Mutating a minibinder against a bacterial DUF306 domain-containing protein

An arginine on a helix places a positive charge beside a largely hydrophobic patch of the target, a bacterial DUF306 domain-containing protein. The starting 70-residue minibinder laid three strands against this helical surface, while its N-terminal loop met a target strand. All structures and binding outcomes here were computed, and none was measured experimentally.

Target sequence: MRQSLSLMAVALFSAPFCIAAEERTVCGINLLFTHDEYGPAAEYHLTTQFTNRTGRAISGISALFFDANGSLIGNAELNCEFGRPPLHPGSTGQCSALLQTIDGKMMEKFGTTMWTDIVNIQLQRLNSITSCNIEGYRYTLDQ

Starting binder, the initial running best: MLTFAPLSEEEEPVVAEELEEILARKGLRLADTEGLYALKQGNTYNVVAVAIAEDGRKYVVIVEVTVKRR

Co-folded model of the target and the binder:
């Protein structure tokens, strides 16, 4: 107990200080409307604000994402910079991944009103995503 | 990245049958069994459906359907 408590305290600080492997962040869905070759599309982007504490420039993160109850929903690889460049050490930036789309072919089937309802229902379902665990990083060589 | 896509001719009847059973337990019926769109993950489908309530009102739902060994 005496010796283990000291080592456990150090180990606990060391385990929480494995920052690169177990970082928890708030993440959620951004809905974007765009056009593709089939017409209007709804895009569901998993997005987080990420502070790079790795000491190296990163271009992306691997994340597991969860609901408010802590249940695993899925995984994604998020890009940390729009159009590049990478996220520099110490900087905070947005990382995102396109998870799902609803395209204009569905609008042809359902019409505009139901298509909009589908988009909103799917947004409500995906809004169950509230947190991400960062599981890994994609580093760049010269940043 | 996943997108909602039409069910195949082979998938549609199996998924529609399960979807009808799920909706029926909620007092709803399926308005159209053709041209169902779904987001598929293994044996699980998130199916876009138009449901009809007992009062005749229509509304769209997305229903999770798991198909046993399709």
């Amino acid at each position: 107990m005496r010796q283990s408590l000291s080592l456990m305290a150090v180990a606990l600080f060391s385990a929480p200080f494995c920052i690169a492997a177990e970082e928890r962040t708030v993440c959620g869905i951004n809905l974007l409307f765009t056009h593709d070759e089939y017409g209007p599309a709804a895009e569901y982007h998993l997005t987080t604000q990420f502070t790079n504490r790795t000491g190296r420039a990163i271009s992306g993160i691997s994340a597991l994402f969860f609901d408010a109850n802590g249940s695993l929903i899925g995984n994604a690889e998020l890009n940390c910079e729009f159009g590049r460049p990478p996220l520099h050490p110490g900087s905070t930036g947005q990382c995102s991944a396109l998870l799902q789309t609803i395209d204009g072919k569905m609008m042809e089937k359902f019409g505009t009103t139901m298509w909009t309802d589908i988009v909103n229902i799917q947004l409500q379902r995906l809004n169950s995503i509230t947190s991400c665990n960062i599981e890994g990083y994609r580093y760049t060589l010269d940043q | 990245m996943l997108t909602f896509a039409p069910l195949s001719e082979e998938e549609e009847p199996v998924v529609a049958e399960e979807l009808e059973e799920i909706l029926a337990r909620k007092g709803l019926r399926l308005a159209d069994t053709e041209g169902l769109y779904a987001l598929k993950q293994g044996n699980t489908y998130n199916v876009v459906a138009v449901a009809i309530a007992e009062d005749g009102r229509k509304y769209v739902v997305i229903v999770e359907v798991t198909v046993k060994r399709r």

1. The binder mutations p.Thr3Ser + p.Ile62Glu replaced a threonine hydrogen-bonded to target Thr101 and a third-strand isoleucine resting against target Ile121, Gln122 and Arg125. The candidate came out far behind in the prediction. It had no reliable pose, possibly because burying glutamate's charge cost more than nearby Arg125 could repay.

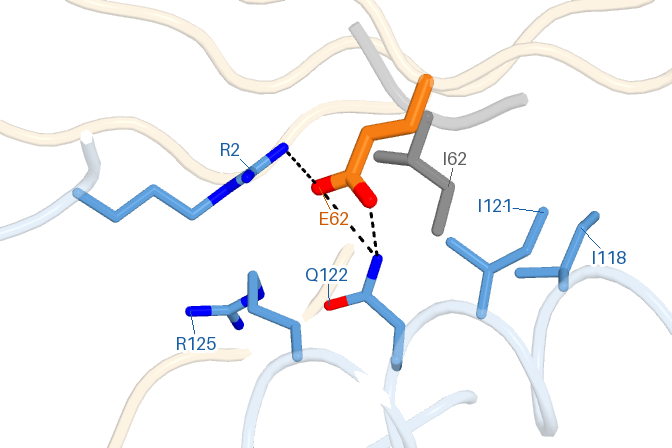
Binder p.Ile62Glu with target Arg2, Ile118, Ile121, Gln122 and Arg125, showing the old side chain in gray, the new in orange and target residues in blue. The close-ups each come from a single predicted structure, whose polar contacts are dashed; a bond that most other predictions lack is treated as absent in the text.

2. In p.Glu34Met + p.Val48Ala, the original loop glutamate bonded through its backbone to target Lys109, and the second-strand valine touched target Met106, Phe110 and Ile118. The pair was predicted to be deleterious. Met34 kept the backbone bond, but Ala48 reached only Ile118, suggesting that lost hydrophobic packing outweighed a new backbone bond between binder Phe4 and target Thr101.

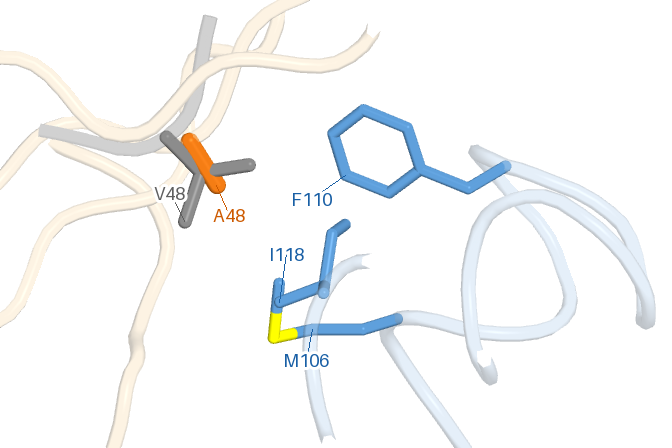
Binder p.Val48Ala with target Met106, Phe110 and Ile118.

3. Next, p.Val48Thr + p.Ile62Ala altered both the valine against target Phe110 and the isoleucine against target Ile121. The prediction put this candidate far behind. No dependable pose emerged; adding polarity at one position while removing bulk at the other probably undermined the hydrophobic face.

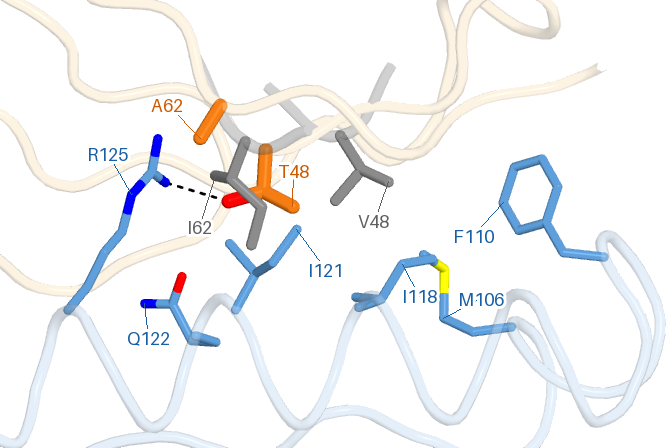
Binder p.Val48Thr + p.Ile62Ala with target Met106, Phe110, Ile118, Ile121, Gln122 and Arg125.

4. The pair p.Phe4Ile + p.Ile62Gly replaced a loop phenylalanine touching target Ile102, Met106 and Gln122, and removed the side chain against target Ile121. It was predicted to be strongly deleterious. The binder could not be placed confidently, plausibly because glycine offers little packing and tends to destabilize strands, though the lost ring may also have mattered.

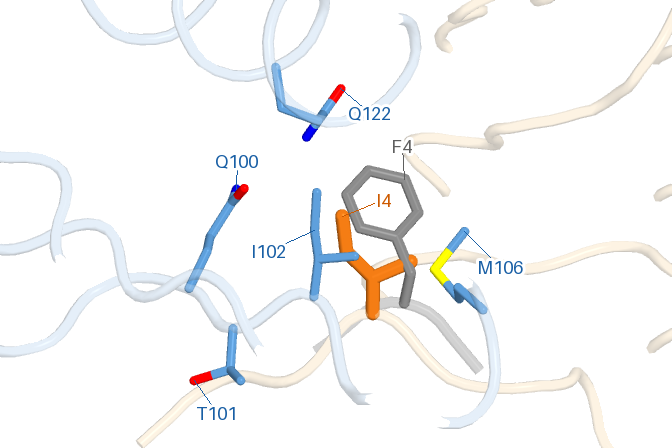
Binder p.Phe4Ile with target Gln100, Thr101, Ile102, Met106 and Gln122.

5. With p.Leu2Tyr + p.Val60His, the changes fell on a leucine backbone-bonded to target Thr101 and a third-strand valine against target Asp117 and Ile118. This candidate fell far behind in the prediction. Its placement was uncertain, so contacts offered no explanation, although either ring might have been too bulky.

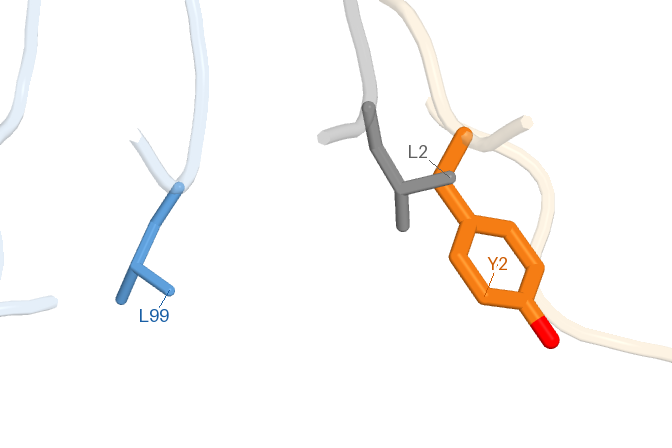
Binder p.Leu2Tyr, laid onto the earlier design's pose, with target Leu99.

6. The mutations p.Leu2Gln + p.Asn46Asp replaced that same leucine beside target Thr101 and a second-strand asparagine hydrogen-bonded to target Arg125. They were predicted to be beneficial, and both entered the running best. Gln2 paired its backbone with target Leu99 as well as Thr101, while Asp46 formed a salt bridge with Arg125. Longer backbone pairing, complementary charge or both could explain the gain.

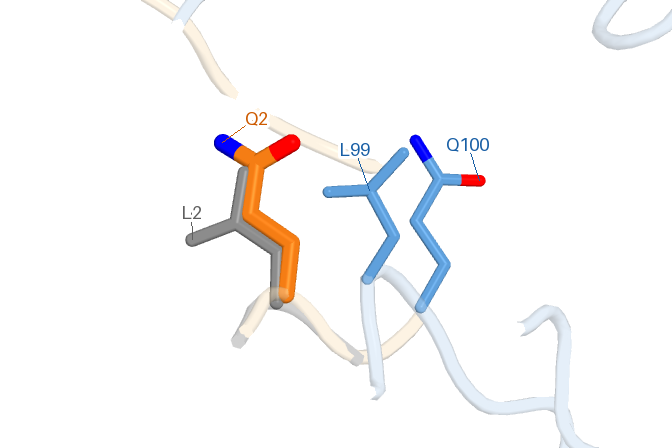
Binder p.Leu2Gln with target Leu99 and Gln100.

7. In p.Gln2Arg + p.Tyr37Phe, the outgoing glutamine paired with target Leu99 and Thr101, and the first-strand tyrosine lay against target Met106 and Lys109. The predicted effect was neutral, leaving the running best unchanged. Arg2 preserved the backbone bonds, and Phe37 kept the packing while also reaching target Lys105, so the tyrosine hydroxyl seemed dispensable.

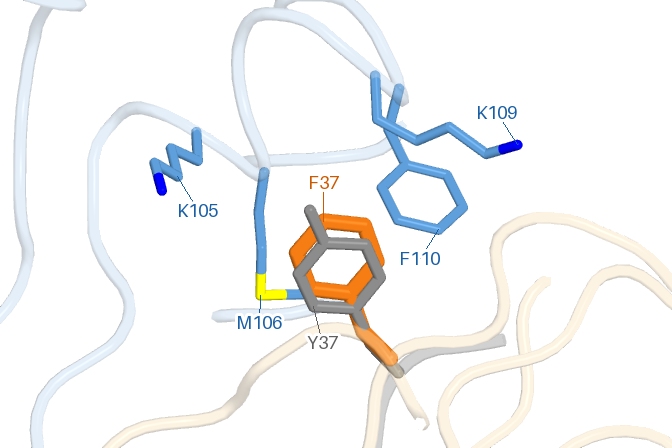
Binder p.Tyr37Phe with target Lys105, Met106, Lys109 and Phe110.

8. Then p.Met1Ser + p.Val60Pro changed the terminal methionine on target Leu98 and the valine on target Asp117 and Ile118. The candidate came out far ahead in the prediction and became the running best. Ser1 touched target Leu98 and Leu99, and Pro60 met target Met114, Ile118 and Ile121, although binder Thr3 lost a hydrogen bond to target Thr101. Proline's compact ring may have suited these nonpolar neighbors, but neither mutation was tested alone.

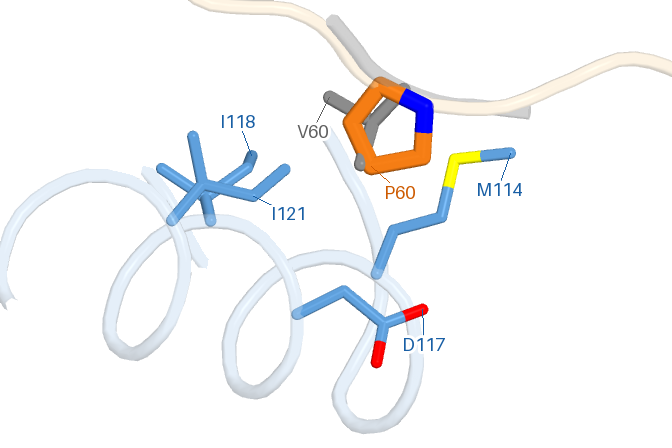
Binder p.Val60Pro with target Met114, Asp117, Ile118 and Ile121.

9. The pair p.Lys58Ile + p.Ile62His replaced a lysine grazing target Met114 and the isoleucine against target Ile121, Gln122 and Arg125, whose backbone now also bonded to Arg125. The prediction was strongly deleterious. No convincing pose remained, perhaps because flat, polar histidine could not reproduce isoleucine's packing.

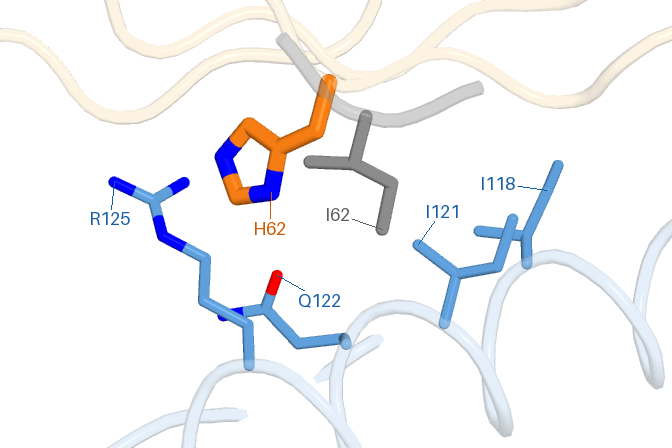
Binder p.Ile62His with target Ile118, Ile121, Gln122 and Arg125.

10. Both mutations in p.Thr33Pro + p.Lys68Arg affected loop residues without persistent target contacts. The candidate came out about level in the prediction and was not retained. Neither new residue engaged the target steadily, which probably explains the indifference.

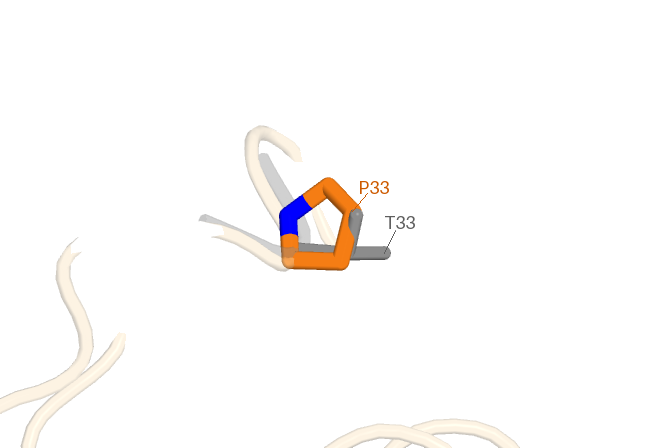
Binder p.Thr33Pro, with no target residue close enough to draw.

11. In p.Gln2Arg + p.Phe4Ile, both original residues bonded to the target strand's backbone, and the phenylalanine also touched target Ile102, Met106 and Gln122. This candidate came out behind in the prediction. The backbone bonds survived, but Ile4 did not reach Gln122. Since Arg2 had been tolerated in candidate 7, the missing ring was the likelier cause.

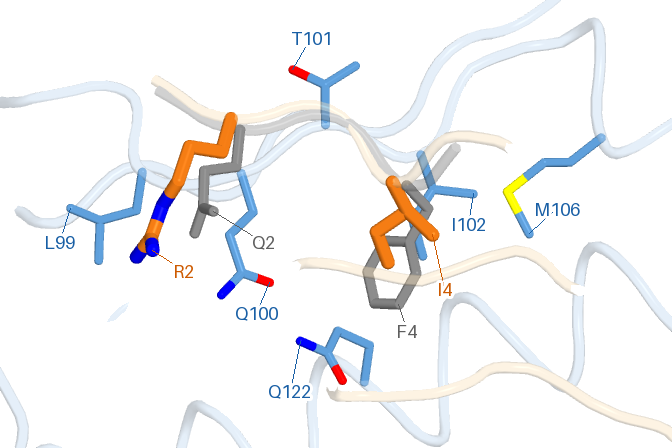
Binder p.Gln2Arg + p.Phe4Ile with target Leu99, Gln100, Thr101, Ile102, Met106 and Gln122.

12. The combination p.Ser1Met + p.Phe4Ile reverted the serine on target Leu98 and Leu99 and again replaced the ring reaching target Gln122. A large deleterious effect was predicted. Met1 touched only Leu98, Ile4 missed Gln122, and binder Thr3 no longer rested on target Thr101. The steeper drop than in candidate 11 suggested that Ser1 helped seat the N-terminal loop.

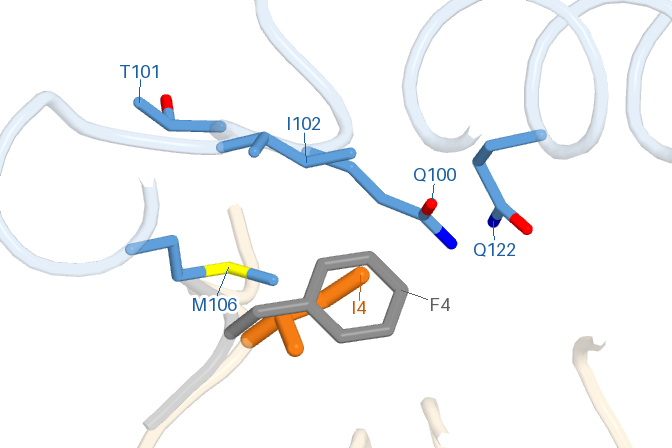
Binder p.Phe4Ile with target Gln100, Thr101, Ile102, Met106 and Gln122.

13. With p.Asp46Ala + p.Ile62Arg, two neighbors of target Arg125 changed: its salt-bridge partner and the isoleucine lying against it. The prediction placed the candidate far behind. Ala46 made no lasting contact, and binder Val48 lost target Met106. Arg62 kept the packing and hydrogen-bonded to target Gln122, but brought positive charge near Arg125, so repulsion had probably replaced attraction.

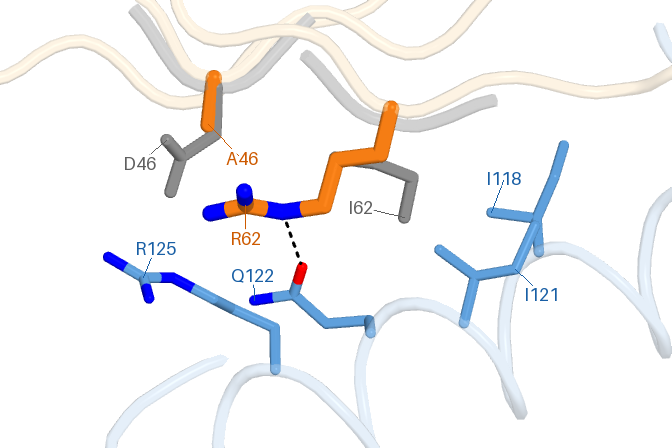
Binder p.Asp46Ala + p.Ile62Arg with target Ile118, Ile121, Gln122 and Arg125.

14. The mutations p.Thr3Glu + p.Val48Thr replaced a threonine against target Thr101 and Asp103 and the valine against target Met106, Phe110 and Ile118. Together they were predicted to be deleterious. Glu3 put negative charge near Asp103, while Thr48 kept valine's contacts but carried a hydroxyl into nonpolar surroundings. Either mismatch could have been responsible.

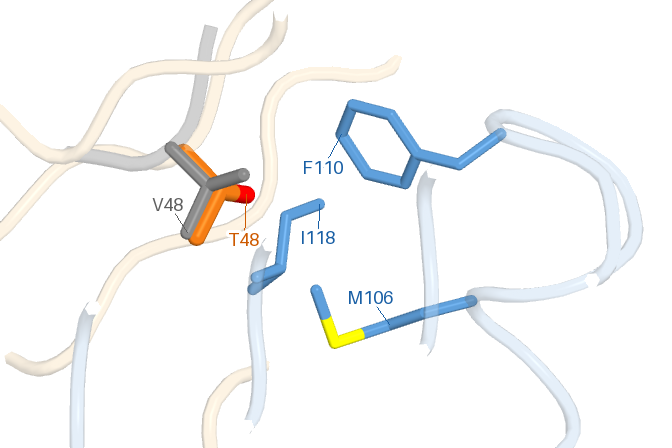
Binder p.Val48Thr with target Met106, Phe110 and Ile118.

15. In p.Val48Tyr + p.Lys58Phe, aromatic residues replaced the valine on target Met106, Phe110 and Ile118 and the lysine brushing target Met114. The candidate finished far behind in the prediction. It lacked a trustworthy pose; tyrosine may have overfilled the space that valine occupied.

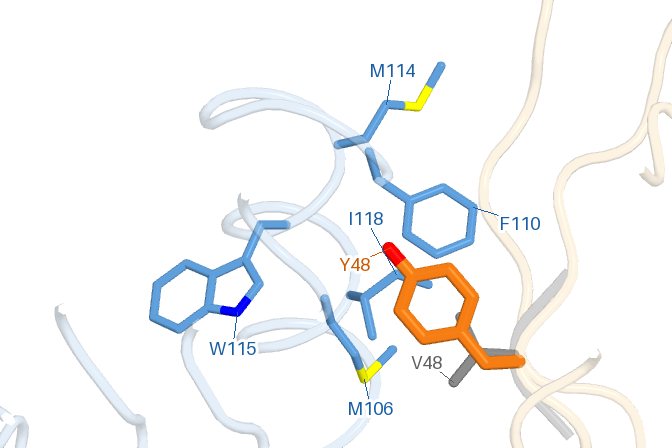
Binder p.Val48Tyr with target Met106, Phe110, Met114, Trp115 and Ile118.

16. The pair p.Phe4Ile + p.Glu34Gly changed the ring on target Ile102, Met106 and Gln122 and the glutamate backbone-bonded to target Lys109. It was predicted to be deleterious. Gly34 only grazed Lys109, although binder Thr33 picked up a backbone bond to it. Ile4 again missed Gln122, a recurring loss that pointed to the value of phenylalanine's reach.

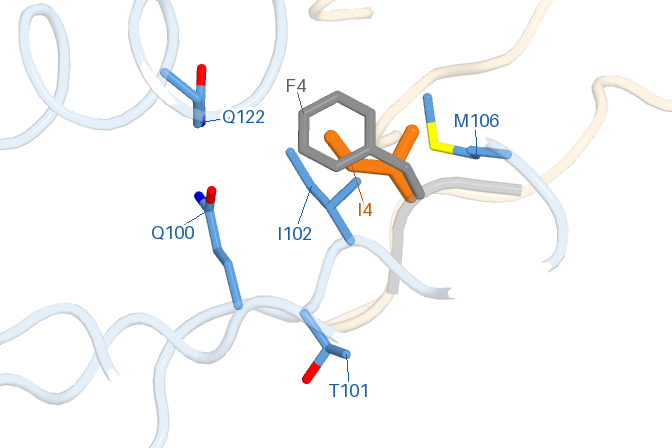
Binder p.Phe4Ile with target Gln100, Thr101, Ile102, Met106 and Gln122.

The best design overall was candidate 8, carrying p.Met1Ser + p.Leu2Gln + p.Asn46Asp + p.Val60Pro. It came out far ahead of the start in the prediction, with a confidently modelled interface.

Final sequence: SQTFAPLSEEEEPVVAEELEEILARKGLRLADTEGLYALKQGNTYDVVAVAIAEDGRKYPVIVEVTVKRR

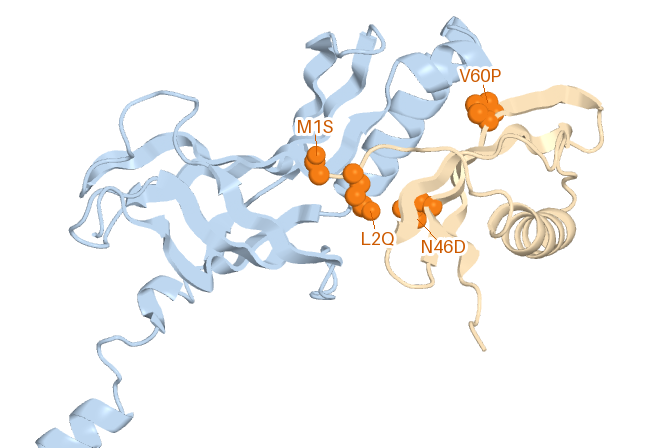
The final complex, with the target in pale blue, the binder in pale orange and side chains that differ from the start as orange spheres.

Against the target's helices, the predictions favored a closely fitted nonpolar face: binder Val48 on Met106, Phe110 and Ile118, binder Pro60 on Met114, Ile118 and Ile121, and binder Ile62 on Ile121, Gln122 and Arg125. Binder Val50, never varied, also lay in this face, and position 37 appeared to accept tyrosine or phenylalanine. Beside it, the favored design paired acidic Asp46 with target Arg125. Along the target strand, it used small Ser1, backbone pairing through Gln2, and aromatic Phe4 reaching across to the helices.

Because mutations came in pairs, individual preferences remain inferences. The predictions argued against shrinking, enlarging or adding polarity to binder Val48, putting small, polar or charged residues at position 62, trading Phe4 for isoleucine, and placing like charges beside target Asp103 or Arg125.